The starting design is an 85-residue minibinder against the gliding motility lipoprotein GldD from Cytophagales. All structures and binding effects described here are predictions, and none has been measured.

Target sequence: MPQKERNVLIVLFATLLISCGGSSDYFPKPKGYNRLDLPAHKYVQLEEKHPYTFEHNVNAIVEPDTFGNAEPHWIILHYKDLMARIQLTYKPLNGDLNKLSKHIDDAYKLAGRHHVKADSQVEKVIELKNGKRAVVIELEGEVPSHFQFYVTDTSKHYLRGAVYLIEPTLNDSLRPLVNYMKDDCMHLLETLKWTE

Starting binder: MRRLVIELPGGEEVEFDFGAQPLEALKEKLREIKPKVDEPLLMFVAVRFRLNYIEEYKREHGRELSEEEIEEIRRELEAVFSEPN

Here is the predicted structure of the unmutated complex.
Amino acid sequence: MPQKERNVLIVLFATLLISCGGSSDYFPKPKGYNRLDLPAHKYVQLEEKHPYTFEHNVNAIVEPDTFGNAEPHWIILHYKDLMARIQLTYKPLNGDLNKLSKHIDDAYKLAGRHHVKADSQVEKVIELKNGKRAVVIELEGEVPSHFQFYVTDTSKHYLRGAVYLIEPTLNDSLRPLVNYMKDDCMHLLETLKWTE
Amino acid sequence: MRRLVIELPGGEEVEFDFGAQPLEALKEKLREIKPKVDEPLLMFVAVRFRLNYIEEYKREHGRELSEEEIEEIRRELEAVFSEPN
């Protein structure tokens, strides 16, 4: 073999190795989410007066829900530094079991609107340590909300929560954030008390 | 894939796969869990089964069940509650 052709092959092989290495640098973890490091979970009691109370993450700002159809006691736990929120929807039942059935049905209709692009949807009935039952809805795939829940005493109170990330699409690099938000929702549920 | 997971006392889990299910299959599943759960949990599962049946019926047949049909489904599922264990 001419030495010239062997040297060209060696250079081309080395170039391919460099290109492969360079390409992997474009898909590392998103800047800001994983590199900001998810803070340790630290909780405080909800200070606002509602028919419910719970502990929430110290890094969450409690905001009223201001969308046009918001009802009394609807709030948002806004994780500004993580660009995430927990949207809480409250409904009084006033001892009306028809209202409870309607609100359960509405929760599943809302979850169904998200499942169009979901790879999976799992619903769990969980017995909490505080003696309450919660229904947790976990979604996988390119969906706007990966974790939702509702909890009720069947007679007076209904509370629904949904986790939203402000980023319009979720990718695998955001999985630690989804898990972080799920952990905070579980703590909220375990510390939940009805106040009226 | 859609499924319901029920956590029993002691941490054991019972799983139900959702999809189009004949009503008699749902009643049989209720009979299976009835001795293992308290009555409020059994009622929750019956409500959830009824809602899934209604939703799957609409998907499969392109029409909604009538109020009378829905009430009959509720009665059939809840009739399991009074059966002997």
């Amino acid at each position: 073999m001419p030495q010239k052709e062997r040297n060209v092959l060696i250079v081309l092989f080395a170039t391919l190795l460099i290109s492969c290495g360079g390409s992997s640098d474009y898909f590392p973890k998103p800047k800001g989410y994983n590199r900001l490091d998810l803070p340790a979970h630290k909780y405080v009691q909800l200070e606002e007066k509602h028919p419910y109370t719970f502990e929430h993450n110290v890094n969450a700002i409690v905001e009223p829900d201001t969308f046009g159809n918001a009802e009394p006691h609807w709030i948002i736990l806004h994780y500004k530094d993580l660009m995430a929120r927990i949207q809480l929807t409250y409904k009084p039942l006033n001892g009306d079991l028809n209202k409870l059935s309607k609100h359960i049905d509405d929760a599943y209709k809302l979850a169904g609107r998200h499942h169009v692009k979901a790879d999976s949807q799992v619903e769990k009935v969980i017995e909490l340590k505080n003696g309450k039952r919660a229904v947790v809805i976990e979604l996988e795939g390119e969906v706007p909300s990966h974790f939702q829940f509702y909890v009720t005493d069947t007679s007076k109170h209904y509370l629904r929560g949904a986790v939203y990330l402000i980023e319009p699409t979720l990718n695998d690099s955001l999985r630690p954030l989804v898990n972080y938000m799920k952990d905070d929702c579980m703590h909220l549920l375990e510390t939940l008390k009805w106040t009226e | 894939m859609r499924r319901l997971v029920i956590e029993l006392p002691g941490g054991e889990e019972v799983e139900f796969d959702f999809g189009a299910q004949p009503l008699e299959a749902l009643k049989e599943k209720l009979r299976e869990i009835k001795p293992k759960v308290d009555e409020p949990l059994l009622m929750f599962v019956a409500v959830r089964f009824r809602l899934n049946y209604i939703e799957e019926y609409k998907r499969e047949h392109g029409r909604e069940l009538s109020e009378e049909e829905i009430e009959e489904i509720r009665r059939e599922l809840e009739a399991v509650f009074s059966e002997p264990n």

The binder's first strand pairs with a target strand, with Met1, Arg3, Val5 and Glu7 forming backbone hydrogen bonds along target Gln121, Glu123 and Val125. Its second helix sets Leu41 and Phe44 against target Val125, Arg48 against target Tyr108 and Glu123, and Leu51 against target Asp105. In the preceding loop, binder Asp38 forms a salt bridge with target Arg133. Every swap is in the binder, and every residue numbered above 85 is the target's.

## Round 1: I6L and K36Y

Ile6 grazes target Val125, while Lys36, in the first helix, has no steady partner on the target. With I6L and K36Y, predicted binding is essentially unchanged, so the starting design remains the baseline. Leu6 sits more fully against Val125, but the binder shifts and Glu7 loses its backbone bond to that residue, perhaps cancelling any gain.

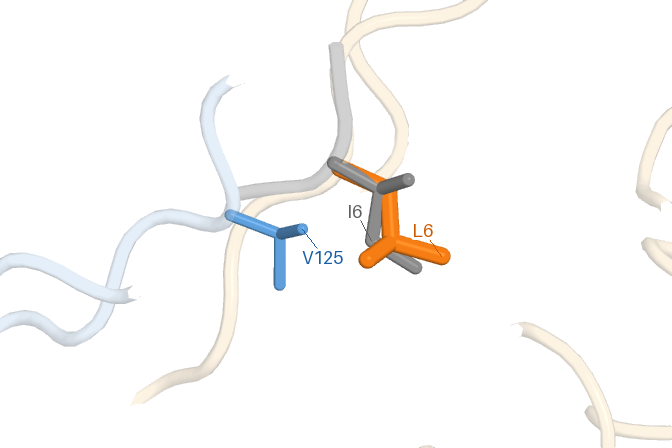
I6L beside target Val125, with the old side chain in gray, the new one in orange and the target in blue. Each close-up shows one of several predicted models, with close polar atoms joined by dashes; only those that persist from model to model count as bonds in the text.

## Round 2: R2V, R48V and R50F

R48V replaces an arginine that hydrogen-bonds to target Tyr108 and forms a salt bridge with Glu123. R2V and R50F replace arginines that only brush Gln121 and Ser101, respectively. The variant ranks worse and cannot be placed reliably on the target. Losing Arg48's polar contacts is a plausible cause, though the swaps are not separated here.

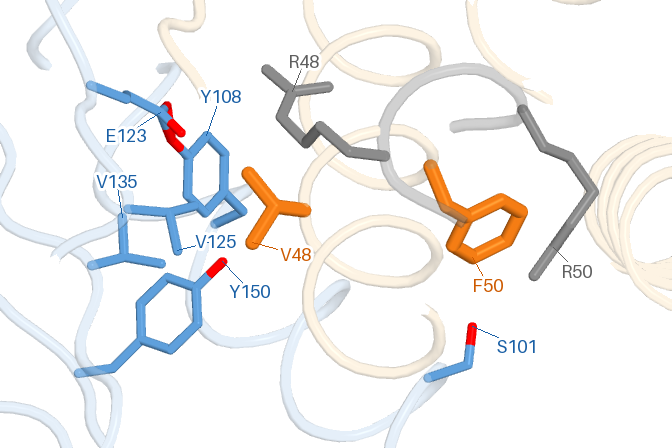
R48V and R50F with target Ser101, Tyr108, Glu123 and Val125.

## Round 3: M1N, R3F and L4N

These swaps alter the binder's N-terminal stretch, where Met1 and Arg3 pair with the target backbone and Leu4 rests on Glu123. The result ranks about the same and is not kept. In a shifted pose, the new residues only skim target Asp119 to Gln121, while binder Ile6 moves onto Glu123. The contacts do not explain why the lost pairing costs so little.

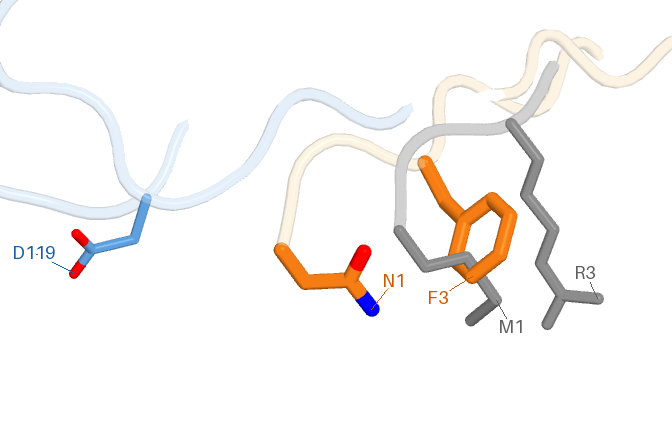
R3F and M1N near target Asp119, with the old binder laid onto the new pose.

## Round 4: F18I, L41F and L51K

Phe18 lightly touches target Glu123, Leu41 lies against Val125 and Arg133, and Leu51 meets Asp105. Swapping all three is predicted to weaken binding greatly, and no dependable pose emerges. Without contacts to inspect, the loss cannot be assigned to any one swap.

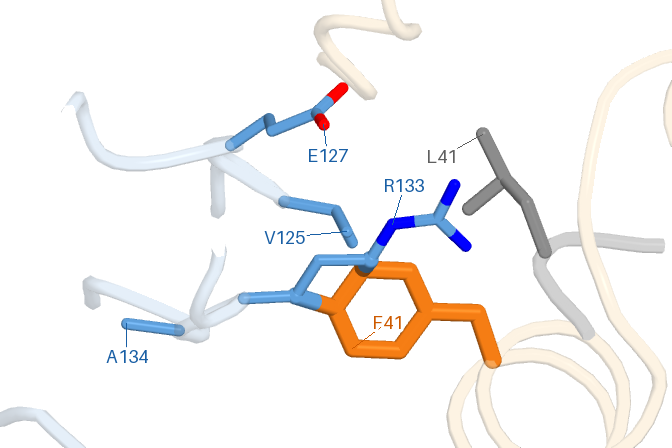
L41F with target Val125, Glu127, Arg133 and Ala134.

## Round 5: M1Q and F44L

Met1 has a backbone bond to target Gln121, and Phe44 presses on Val125 and Val135. With M1Q and F44L, predicted binding is improved, and this design becomes the baseline. Gln1 keeps the backbone bond, while Leu44 meets Ile104 on the target helix. Binder Arg2 and Ile6 also gain contact with His115 and Val125, respectively. A smaller hydrophobic side chain at position 44 may let the helix settle better, although either swap could be responsible.

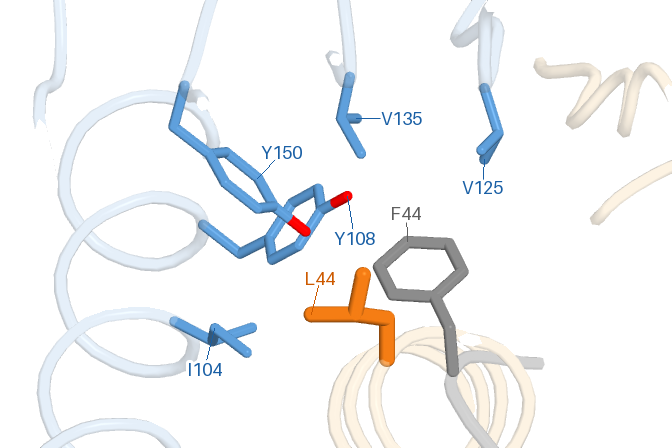
F44L among target Ile104, Tyr108, Val125, Val135 and Tyr150.

## Round 6: L4V, E7R and F18M

Leu4 rests on target Glu123, which Phe18 also grazes, and Glu7 hydrogen-bonds to the backbones of Val125 and Glu127. The combined swaps rank worse. Val4 scarcely reaches Glu123, and Met18 has no steady contact. Arg7 keeps the Val125 bond and lies against Ile126, but brings its positive charge close to target Lys124. Repulsion there and thinner packing at position 4 may both contribute.

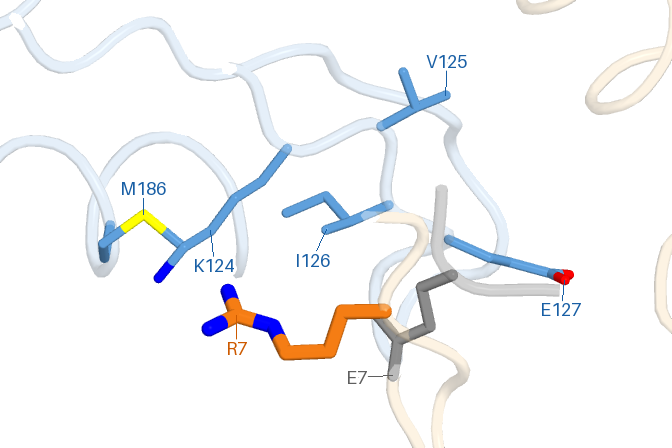
E7R beside target Lys124, Val125, Ile126 and Glu127.

## Round 7: Q1M and R50I

Q1M restores the original residue opposite target Gln121, and R50I replaces an arginine that now forms a salt bridge with Asp105. Predicted binding is reduced. Met1 retains the backbone bond, but Ile50 finds no steady partner, and binder Leu44 leaves Ile104. The missing salt bridge is a likely factor, though the reversion at position 1 may share the cost.

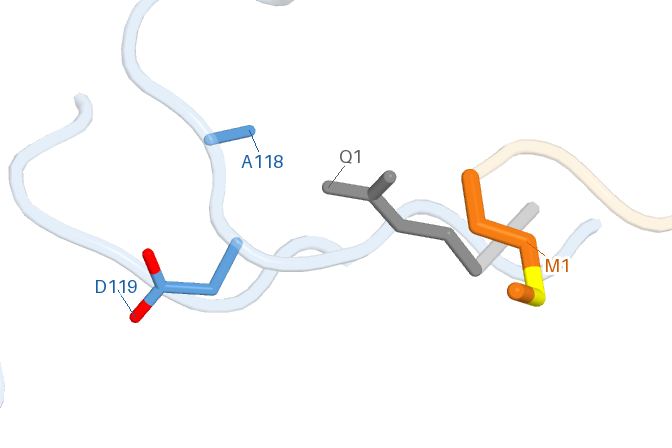
Q1M near target Ala118 and Asp119.

## Round 8: R3M and L4H

Arg3 pairs with the backbones of target Gln121 and Glu123 and leans on Val122, while Leu4 contacts Glu123. Together, R3M and L4H are predicted to weaken binding. Met3 moves to Ser120, His4 only brushes Gln121, and binder Val5 loses its backbone bonds as Glu7 takes over the pairing with Glu123. The strand appears to slide along the target into a less favorable register.

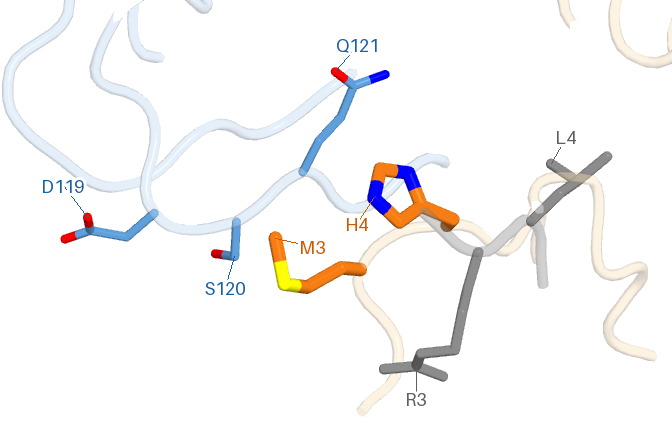
R3M and L4H with target Asp119, Ser120 and Gln121, the old binder overlaid on the new pose.

## Round 9: Q1Y

Q1Y puts an aromatic residue where Gln1 bonds to the backbone of target Gln121. The variant ranks about level with the baseline, which keeps Gln1. Tyr1 lies against Gln121 and hydrogen-bonds to it. The pose shifts, pairing binder Glu7 with Glu123 and costing Arg3 its Gln121 bond and Val122 contact. These gains and losses seem to balance.

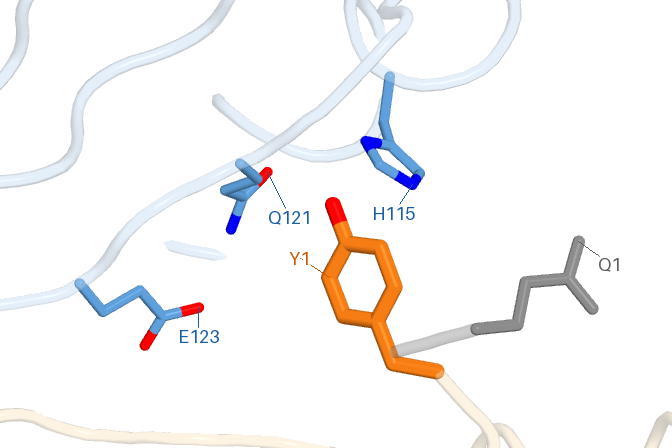
Q1Y with target His115, Gln121 and Glu123, the old binder overlaid on the new pose.

## Round 10: E7M and L41D

E7M replaces the glutamate that bonds to the backbones of target Val125 and Glu127, and L41D replaces the leucine against Val125 and Arg133. The design ranks far worse, with no reliable bound arrangement. Aspartate probably suits position 41 poorly, since it would bring a negative charge near hydrophobic Val125 and acidic Glu127, but E7M may also contribute.

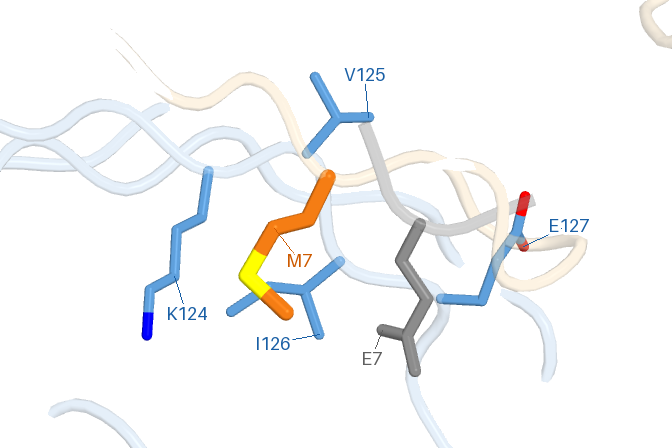
E7M beside target Lys124 to Glu127, with the variant laid onto the earlier design's pose.

## Round 11: Q1L and E55H

Gln1 pairs with target Gln121, whereas Glu55, in the second helix, makes no lasting target contact. Q1L and E55H reduce predicted binding. Leu1 merely grazes Gln121, binder Arg3 also loses its backbone bond there, and His55 remains without a partner. Fraying at the start of the strand may explain the result, though an indirect effect of His55 is possible.

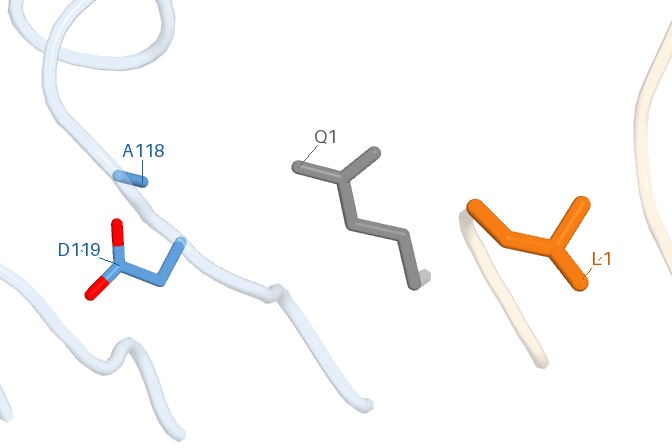
Q1L near target Ala118 and Asp119.

## Round 12: V47I

V47I adds one carbon to a side chain in the second helix that contacts target Ile104. This swap is predicted to strengthen binding and joins the baseline. Ile47 reaches Leu100 and Ser101 as well as Ile104, probably filling the space against the target helix more completely. Elsewhere, binder Glu13 gains a salt bridge with Lys124, Leu44 trades Ile104 for Thr154, and Leu41 loses touch with Val125.

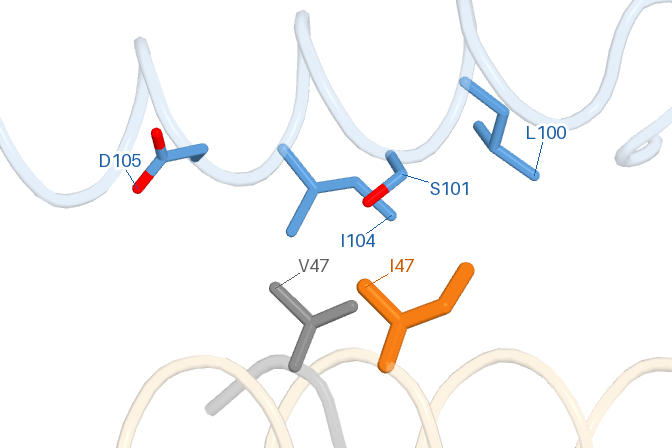
V47I with target Leu100, Ser101, Ile104 and Asp105.

## Round 13: D38F

D38F replaces the loop aspartate that forms a salt bridge with target Arg133. Predicted binding is sharply reduced. Phe38 lies against Arg133 but cannot complement its charge, and binder Glu7 loses its bond to the Glu127 backbone. New packing elsewhere does not make up the difference, which suggests that the salt bridge is an important anchor.

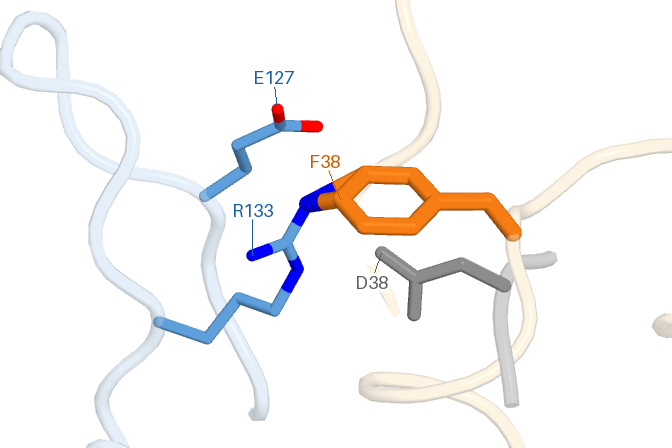
D38F with target Glu127 and Arg133.

## Round 14: L4N

L4N exchanges the leucine resting on target Glu123 for a small polar residue. It ranks far worse. Asn4 has no steady contact, binder Gln1 and Arg3 lose backbone bonds, and Glu7 shifts to pair with Glu123. Leucine may help hold the strand in register. The same swap is tolerated among the changes in round 3, so its cost seems to depend on the surrounding sequence.

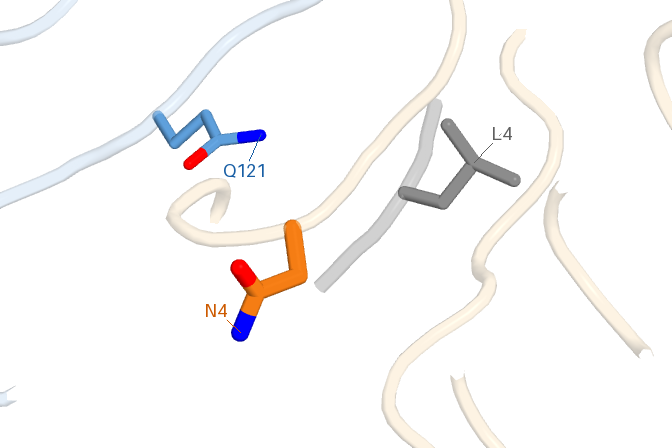
L4N near target Gln121, with the old binder laid onto the new pose.

## Round 15: L4Y, E7Q and L41F

Leu4 contacts target Glu123, Glu7 bonds to the backbones of Val125 and Glu127, and Leu41 now rests only on Arg133. The variant ranks better, and all three swaps enter the baseline. Tyr4 spans Glu123 and Val125, while Gln7 keeps the Val125 bond and lies along Lys124 and Ile126. Phe41 covers Val125, Ile126, Glu127 and Arg133. Broader packing is a likely reason, though no single swap can take the credit. Phe41 fits here, so the loss in round 4 probably reflects the accompanying swaps or the earlier background.

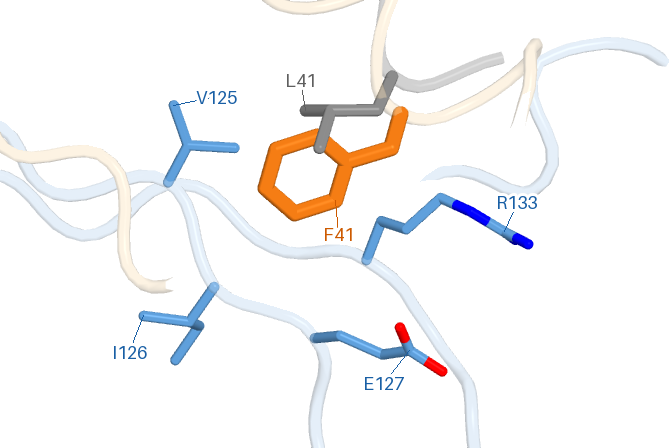
L41F with target Val125, Ile126, Glu127 and Arg133.

## Round 16: Y4L

Y4L returns leucine to the position where tyrosine touches target Glu123 and Val125. Predicted binding is about the same, and the baseline retains Tyr4. Leu4 keeps only the Glu123 contact. Tyrosine's extra reach therefore looks dispensable, pointing to E7Q, L41F or both as the source of the previous gain.

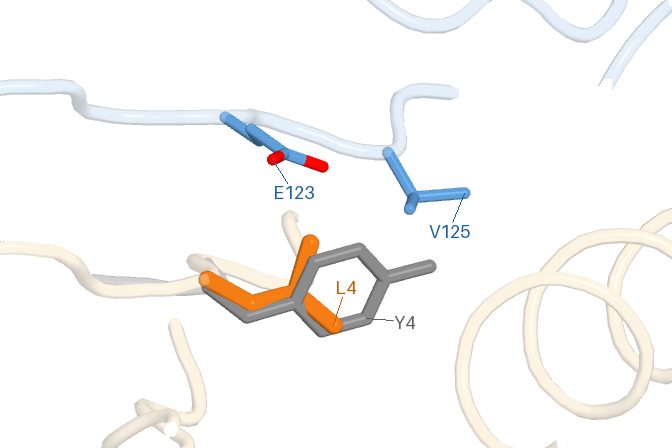
Y4L beside target Glu123 and Val125.

## Round 17: R48V

R48V, this time alone, replaces the arginine that lies against target Tyr108 and forms a salt bridge with Glu123. The swap is predicted to weaken binding and is not kept. Val48 contacts Val125 instead, binder Leu51 picks up Tyr108, and Tyr4 loses Val125. A short hydrophobic side chain apparently cannot replace arginine's reach and charge, in keeping with round 2.

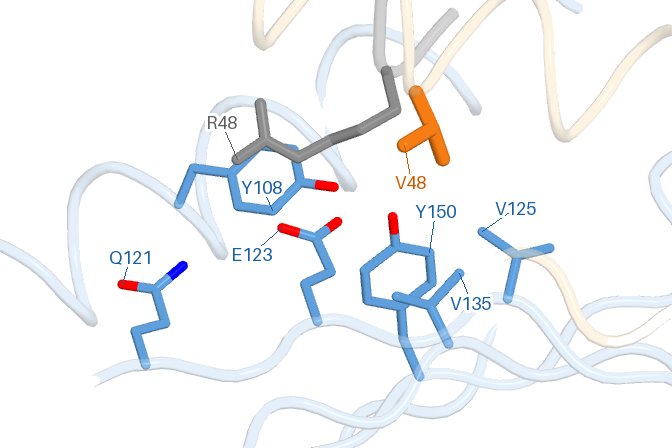
R48V among target Tyr108, Glu123, Val125, Val135 and Tyr150.

## What the predictions favor

The best design is the one from round 15, which ranks far better than the start and carries M1Q, L4Y, E7Q, L41F, F44L and V47I. Its interface is predicted with confidence.

Final binder: QRRYVIQLPGGEEVEFDFGAQPLEALKEKLREIKPKVDEPFLMLVAIRFRLNYIEEYKREHGRELSEEEIEEIRRELEAVFSEPN

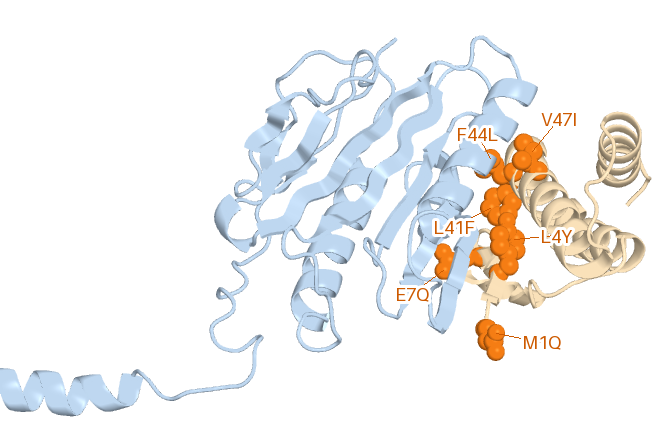
The whole final complex, with the target in pale blue, the binder in pale orange and side chains that differ from the start as orange spheres.

The predictions favor a binder strand whose positions 1, 3, 5 and 7 pair with the backbone of target Gln121 to Val125. Position 4 suits leucine or tyrosine against Glu123, and position 1 accepts glutamine or tyrosine. Neutral glutamine fits at position 7, beside target Lys124, whose charge is met by binder Glu13.

On the binder helix, they favor hydrophobic side chains sized to the surface. The clearest case is isoleucine at 47, against target Leu100 and Ile104. Phenylalanine at 41 and leucine at 44 also fit, though their support comes from combined swaps. Around this patch, complementary charges appear to matter: aspartate at 38 for target Arg133, and arginine at 48 for Glu123. Less certainly, position 50 benefits from arginine near Ser101 and Asp105.

The clearest things to avoid are trading the charges at 38 or 48 for hydrophobic side chains and placing asparagine at 4 in an otherwise unchanged strand. Combined swaps also caution against a negative charge at 41 or a positive charge at 7, next to target Lys124.